# An antibody Fv against an Spx/MgsR family regulator

Target sequence: MTITLYGISNCDTVRKARRWLDDEGIDYRFHDFRQDGLEEALVKKWLSSQDWDKVINRRSTSWKALSVQERESMDAQKAAAAALASPTLIKRPVLESEGVLAFGFSESRYAALLK

Starting Fv: VH: QVQLVQSGAEVKKPGASVKVSCKASGYTFSEYDISWVRQAPGQGLEWMGVITDVGRTNYAQKLQGRVTMTTDTSTSTAYMELRSLRSDDTAVYYCARIINNYMDVWGQGTTVTVSS VL: DIQMTQSPSSLSASVGDRVTITCRASEDIEKYLSWYQQKPGKAPKLLIYAADTLQTGVPSRFSGSGSGTDFTLTISSLQPEDFATYYCQQGYDIPTFGQGTKLEIK

Here is the predicted structure of the unmutated complex.
């Protein structure tokens, strides 16, 4: 099972997820949005399988910096464009493996998905 | 060492403008948002606004139309300009680096005095 | 905007005392709450983030707790350098600060 963890290395929830995976002895590949890039096709894939509000972090500073109209008219297509312009809009980390796609970190959820 | 160093104290007359600088060092400036917070003499902290790592801004409603926040990534410097100054704009102005939803590193503050 | 109300507005305490400061949000802010310490003439300093997580380099006598609307900052054994003003701040929406709690030496 190939596990990829996406995020931004200076993000607190990403650091917590990486520590948990390391402590549990789970091998994974880390993909940093800033260092390794964020491809349009990847973001669109996530948004084709998940409602946009499960992908986008509406508690982020980047969300709060959008206009009222941008927030109120949000949909999957606009969410992809917004996330590509501001990757910090994406709920981090993103856990991806065969049959698994999860946004955000929770120990209980990661244990249920990976064990 | 992560550090934010602000420009020096300013004395202004009502109606003037002030532009405060905030120079960052010890981290990758373009990866973090910068917030501005002010504190009138003897009073609490008042959030003024934020400029994101991609240059979008969100200003406090009471300051909308009078404030402009910008960054210059080539010099790792954030700027806050407040126009049409009034005596109740007298305060210490702080810049702060945002990580997640909290301000983990603060500048030393810039005193702006508006007096006739 | 979400209003943050601190209690008490000020208090006097002695070195060695256990001190508790509370912060109440006008609506549910989950754990998007931070605490700052400010000494006269100085910038605020982050103590606690995510309601209960201690910032690196902050002494372990400081702790935070709470979620939803009610939060506390506790200093387990007050030291001379802890006399300051303390602010809570919510980051759930447009940031707002509590009015501050001034902690003075008795």

The target was an Spx/MgsR family transcriptional regulator from Gammaproteobacteria. Antibody residues carry H: or L: for the heavy or light chain, and target residues have no prefix. Numbering is sequential along each chain, with no antibody scheme applied.

In the starting complex, CDR-H1 met N10, R34 and T61. CDR-H2 formed salt bridges to R34 and E70 and lay against the helical residues K64 and A65, while the light chain engaged K64 and the loop residue R59. Every structure and effect on binding here came from computation, not experiment. Each variant was built on the best design so far, called the working design.

## CDR-L3 at R59 and K64

The first variant combined H:V54I, L:G91S and L:Y92W. H:V54 had grazed A85 and S86, the backbone of L:G91 had hydrogen-bonded to K64, and L:Y92 had rested against R59 while bonding to it through its own backbone. Together, the mutations left the predicted hold on the target tighter, and this became the working design.

The new residues kept those contacts. Elsewhere, H:N101 gained a hydrogen bond to the R59 backbone, and the framework residue L:Y49 settled against D12 with a hydrogen bond. A broader ring may have covered the arginine better, but no single mutation could be credited.

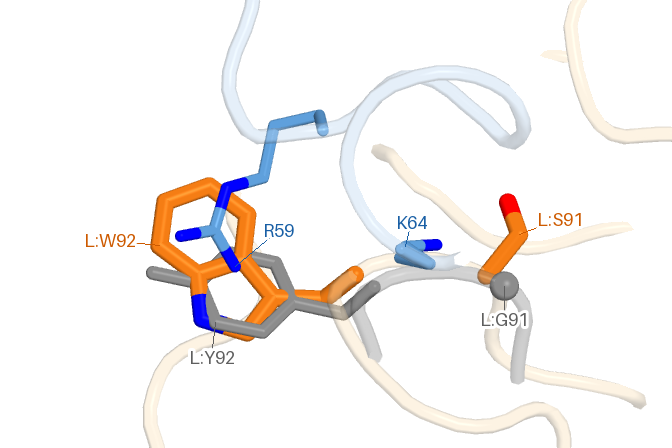
L:Y92W and L:G91S beside R59 and K64, with old side chains in gray, new ones in orange and target residues in blue. Only one of the repeated predictions is pictured each time, with dashes for its possible hydrogen bonds; the discussion ignores those that don't recur across predictions.

Next came L:W92Q, which replaced the indole lying against R59 with a flexible amide. It was predicted to hurt binding badly. The variant could not be placed reliably on the target, so there were no new contacts to read. Glutamine could in principle have kept the backbone hydrogen bond, suggesting that what mattered was the aromatic face that both tyrosine and tryptophan offered the arginine.

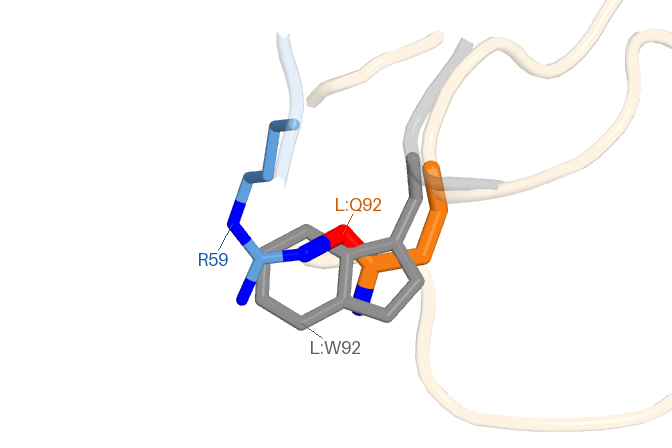
L:W92Q beside R59.

## CDR-H3 and CDR-H2, from N10 to the helical face

H:T57V, H:N100L and H:N101G were made together. H:T57 had only brushed A65, whereas H:N100 had leaned on D12 and hydrogen-bonded to its backbone, and H:N101 had bonded to the R59 backbone. The computed verdict was a large loss.

No dependable binding mode emerged. Neither leucine nor glycine can replace an asparagine's side-chain hydrogen bonds, and glycine may also have loosened CDR-H3, though the individual effects were not separated.

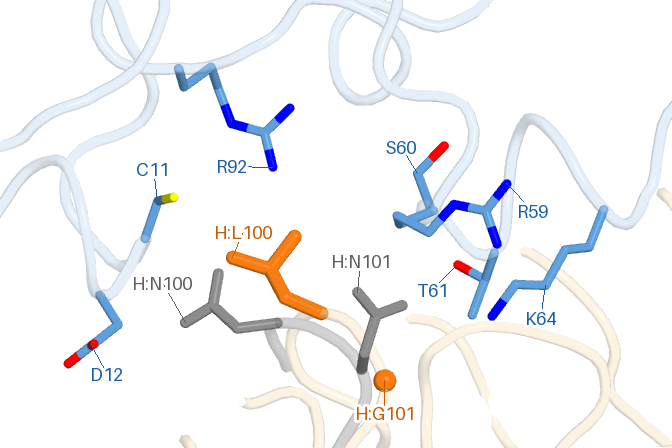
H:N100L and H:N101G laid onto the earlier design's pose, with C11, D12, R59, S60, T61, K64 and R92.

H:Y102D changed a CDR-H3 tyrosine that had no persistent contact with the target. The takeaway was that predicted binding held steady, and the tyrosine stayed. The aspartate found no lasting partner either, which probably explained why such a change in size and charge was tolerated.

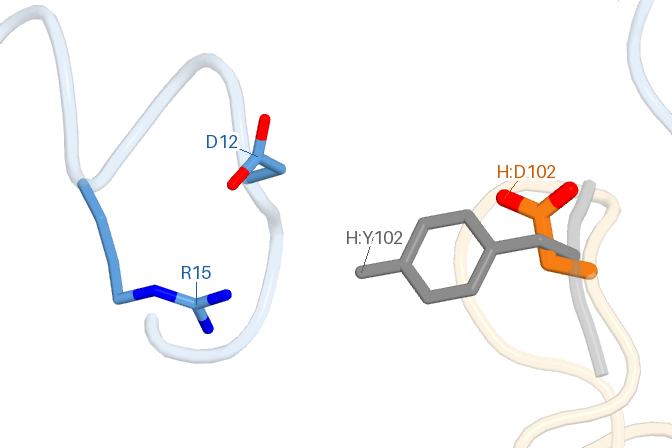
H:Y102D with D12 and R15.

Another variant combined H:T57F, H:N58D and H:I99H. H:T57 had skimmed A65, H:N58 had lain against K64 and A65 with a hydrogen bond to the K64 backbone, and H:I99 had touched N10. In silico, affinity fell sharply.

H:F57 still only skimmed A65, and H:H99 hydrogen-bonded to the N10 backbone. H:D58 stayed against K64 but lost both the hydrogen bond and the A65 contact. Unlike asparagine, a charged aspartate side chain cannot donate to a backbone carbonyl, making it a plausible but unproven culprit.

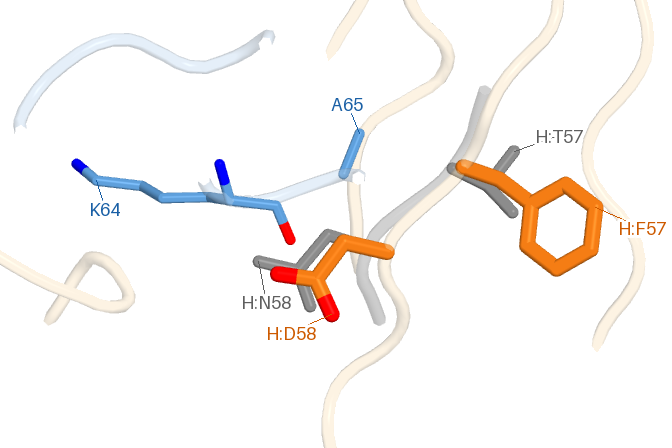
H:N58D and H:T57F beside K64 and A65.

H:R56W replaced a CDR-H2 arginine that had rested on L66 and formed the salt bridge to E70. For predicted binding, the mutation was beneficial, and it entered the working design.

The tryptophan spread across S62, A65, L66, A85, S86 and L89. H:T52 also came against T61, while L:Y49 eased off D12. This largely helical patch, rich in alanine and leucine, suited a broad nonpolar ring, and burying it probably repaid the loss of the salt bridge.

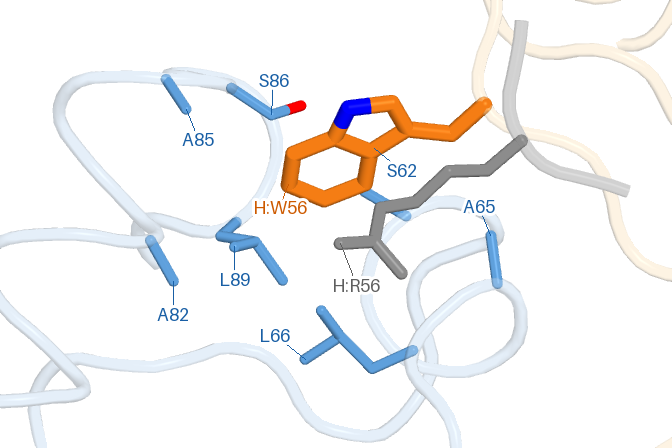
H:R56W among S62, A65, L66, A82, A85, S86 and L89.

H:T52I then altered the threonine that had just met T61. It left the modelled hold looser than in the working design. The isoleucine touched both T61 and S62, and H:N100 gained a hydrogen bond to the D12 backbone, but H:W56 lost contact with S62. The larger side chain may have crowded the tryptophan.

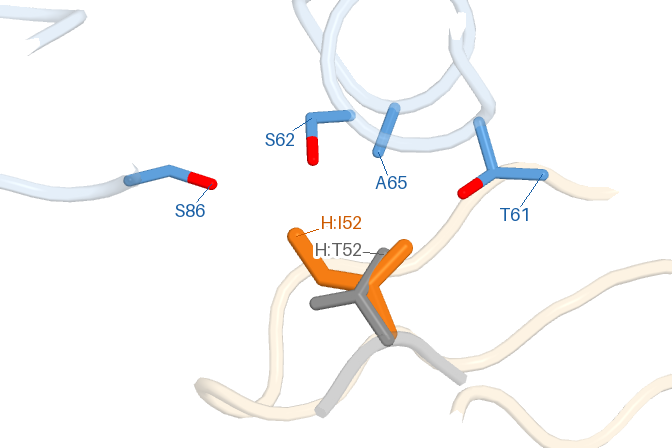
H:T52I with T61, S62, A65 and S86.

## The flanks at R34 and K64

H:E31D, H:I54H and L:Y32W came as a set. H:E31 had lain against R34 and bonded to it through its own backbone, H:I54 by now sat against S86, and L:Y32 in CDR-L1 had flanked R59. The set was predicted to hurt binding severely.

Yet H:D31 added a salt bridge to R34 and a backbone hydrogen bond to N10, H:H54 added a hydrogen bond to S86, and L:W32 remained on R59. These contacts did not explain the loss. New polar bonds need not repay the cost of stripping water from their partners.

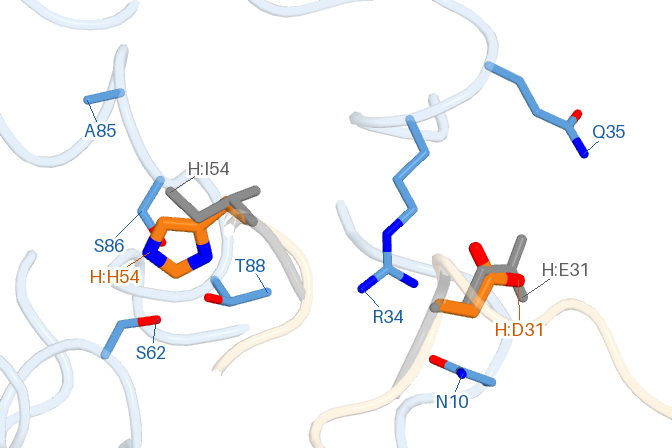
H:E31D and H:I54H with N10, R34, Q35, S62, A85, S86 and T88.

L:S91R replaced the small CDR-L3 residue whose backbone bonded to K64. The computed verdict was a heavy loss, and no trustworthy complex was obtained. Glycine and serine had both fitted here, so arginine was probably too bulky, or its charge was unwelcome near R59 and K64.

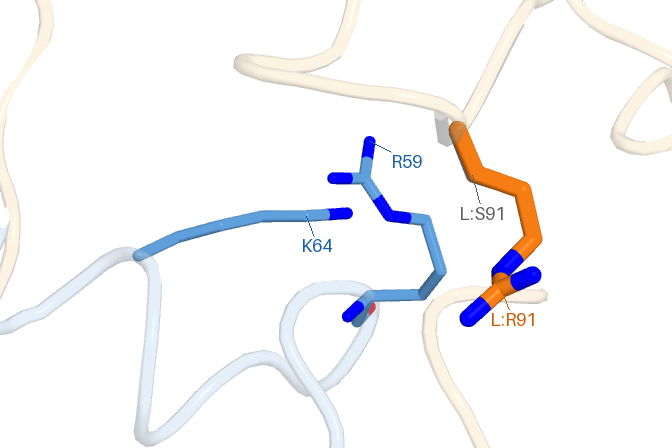
L:S91R laid onto the earlier design's pose, with R59 and K64.

H:Y32S removed a CDR-H1 ring that, in the working design of the time, made only glancing contact with N10. The upshot was that modelled binding stayed about level, and the mutation was not kept. The serine lightly touched R34, while H:N100 gained contact with C11 and a hydrogen bond to the D12 backbone. Either the ring had contributed little or those adjustments compensated.

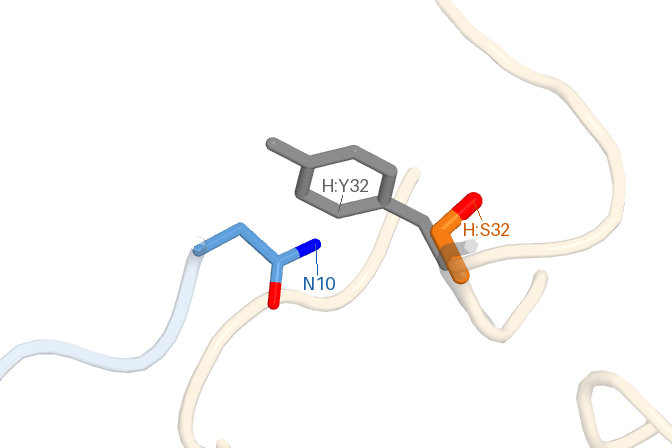
H:Y32S beside N10.

L:I94N changed a CDR-L3 isoleucine that had scarcely reached K64. In silico, it raised affinity, and it joined the working design. The asparagine was just as marginal to K64, so the contacts offered no explanation. A polar side chain may simply have sat more comfortably at the edge of the interface, next to a lysine.

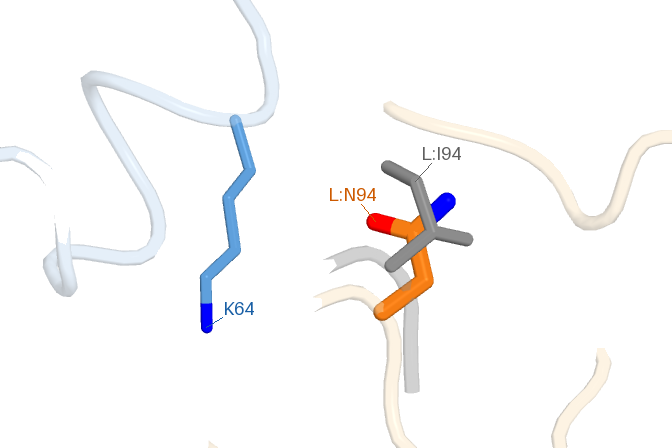
L:I94N beside K64.

## The polar contacts around N10, R34 and T61

H:T52I returned in combination with H:N100G and L:N94P. H:T52 had sat against T61, H:N100 against C11 and D12, and L:N94 at the fringe of K64. For predicted binding, the combination was very harmful.

The Fv had no convincing placement on the target. H:T52I had already been unfavorable alone, and a flexible glycine in CDR-H3 or a constraining proline in CDR-L3 may have added to the damage by changing the shape of a loop.

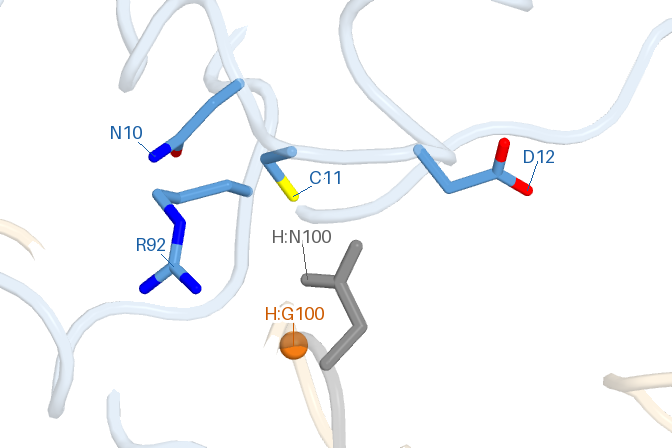
H:N100G laid onto the earlier design's pose, with N10, C11, D12 and R92.

H:D53E lengthened the CDR-H2 acid that formed a salt bridge with R34. It left the predicted hold about as it was, and the aspartate was retained. Glutamate preserved the bridge, although H:Y32 no longer rested against N10. The flexible arginine could presumably accommodate either length.

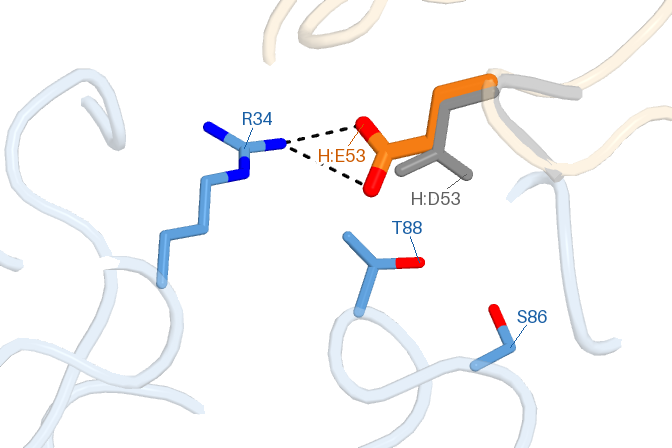
H:D53E with R34, S86 and T88.

Then came H:D33Y, at the CDR-H1 aspartate that hydrogen-bonded to T61. It hurt computed binding greatly.

The tyrosine lay against T61 and T88 and hydrogen-bonded to S62 and T88, while T61 gained a contact from H:V50 and a hydrogen bond from H:N101. However, the original bond to T61 was gone, H:T52 lost T61, and H:W56 lost S62. The ring seemed to have made room for itself at its neighbors' expense. H:T52I had cost the tryptophan that same contact, hinting that space around S62 was tight.

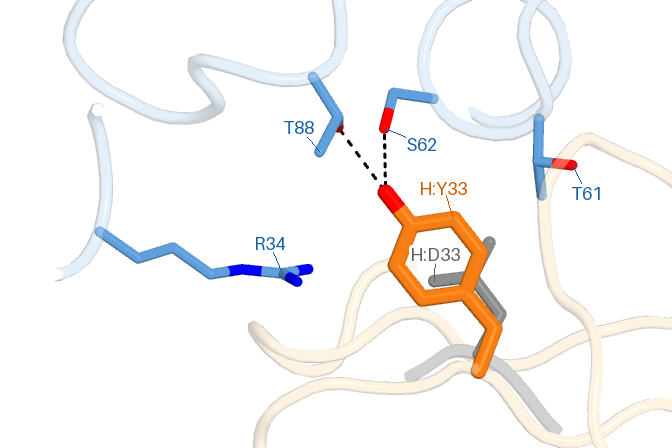
H:D33Y with R34, T61, S62 and T88.

H:I99S shortened the CDR-H3 side chain that leaned on N10. The computed verdict was neutral, and the isoleucine stayed. Serine made no consistent target contact, and H:N101 lost its bond to the R59 backbone. Neither interaction appeared essential, which argued against blaming the earlier loss with H:N101G on that bond alone.

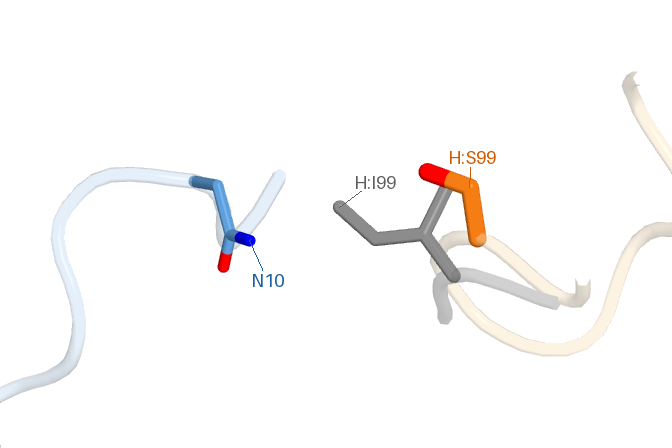
H:I99S beside N10.

H:D53Q removed the charge from the aspartate paired with R34. The takeaway was that expected binding hardly moved, and the working design was unchanged. Glutamine hydrogen-bonded to R34, and H:E31 took up a salt bridge with it. The arginine apparently accepted a neutral partner at this position, at least with another acid close by.

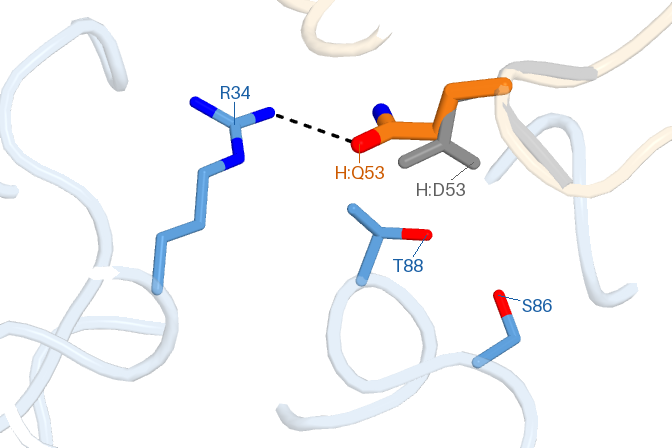
H:D53Q with R34, S86 and T88.

## What this surface asked of a binder

The best design carried H:V54I, H:R56W, L:G91S, L:Y92W and L:I94N. Its interface was modelled with confidence, and its predicted binding was far better than that of the starting Fv.

Final Fv: VH: QVQLVQSGAEVKKPGASVKVSCKASGYTFSEYDISWVRQAPGQGLEWMGVITDIGWTNYAQKLQGRVTMTTDTSTSTAYMELRSLRSDDTAVYYCARIINNYMDVWGQGTTVTVSS VL: DIQMTQSPSSLSASVGDRVTITCRASEDIEKYLSWYQQKPGKAPKLLIYAADTLQTGVPSRFSGSGSGTDFTLTISSLQPEDFATYYCQQSWDNPTFGQGTKLEIK

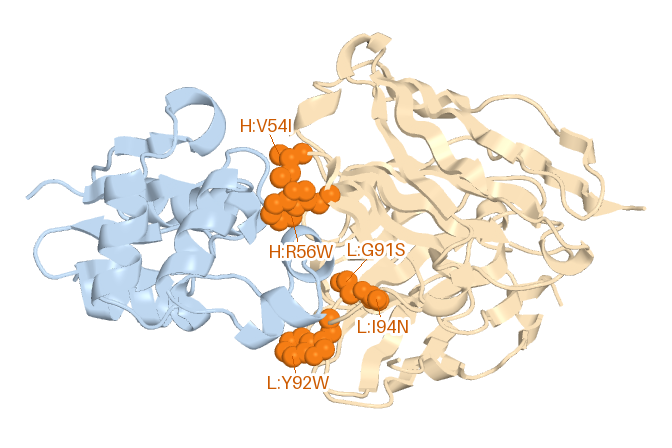
The whole final complex, with the target in pale blue, the binder in pale orange and side chains that differ from the start as orange spheres.

The predictions favored two aromatic anchors: tryptophan at H:56, covering the patch around A65, L66, A85 and L89, and a ring at L:92 against R59. Around them, they favored compact polar residues, namely H:D33 and H:T52 at T61, and a small residue at L:91, whose backbone joined that of L:D93 in bonding to K64. H:N58 at the K64 backbone and H:N100 at C11 and D12 also looked worth keeping, although they were only changed alongside other residues. At L:94, asparagine was preferred to isoleucine.

There was more freedom at H:53, where aspartate, glutamate and glutamine all served R34, and at H:32, H:99 and H:102, which each tolerated a smaller polar residue. The predictions argued against extra bulk near T61 and S62, a large positive side chain at L:91, and loss of the ring at L:92. Added contacts were a poor guide on their own, particularly when they displaced those of a well-seated neighbor.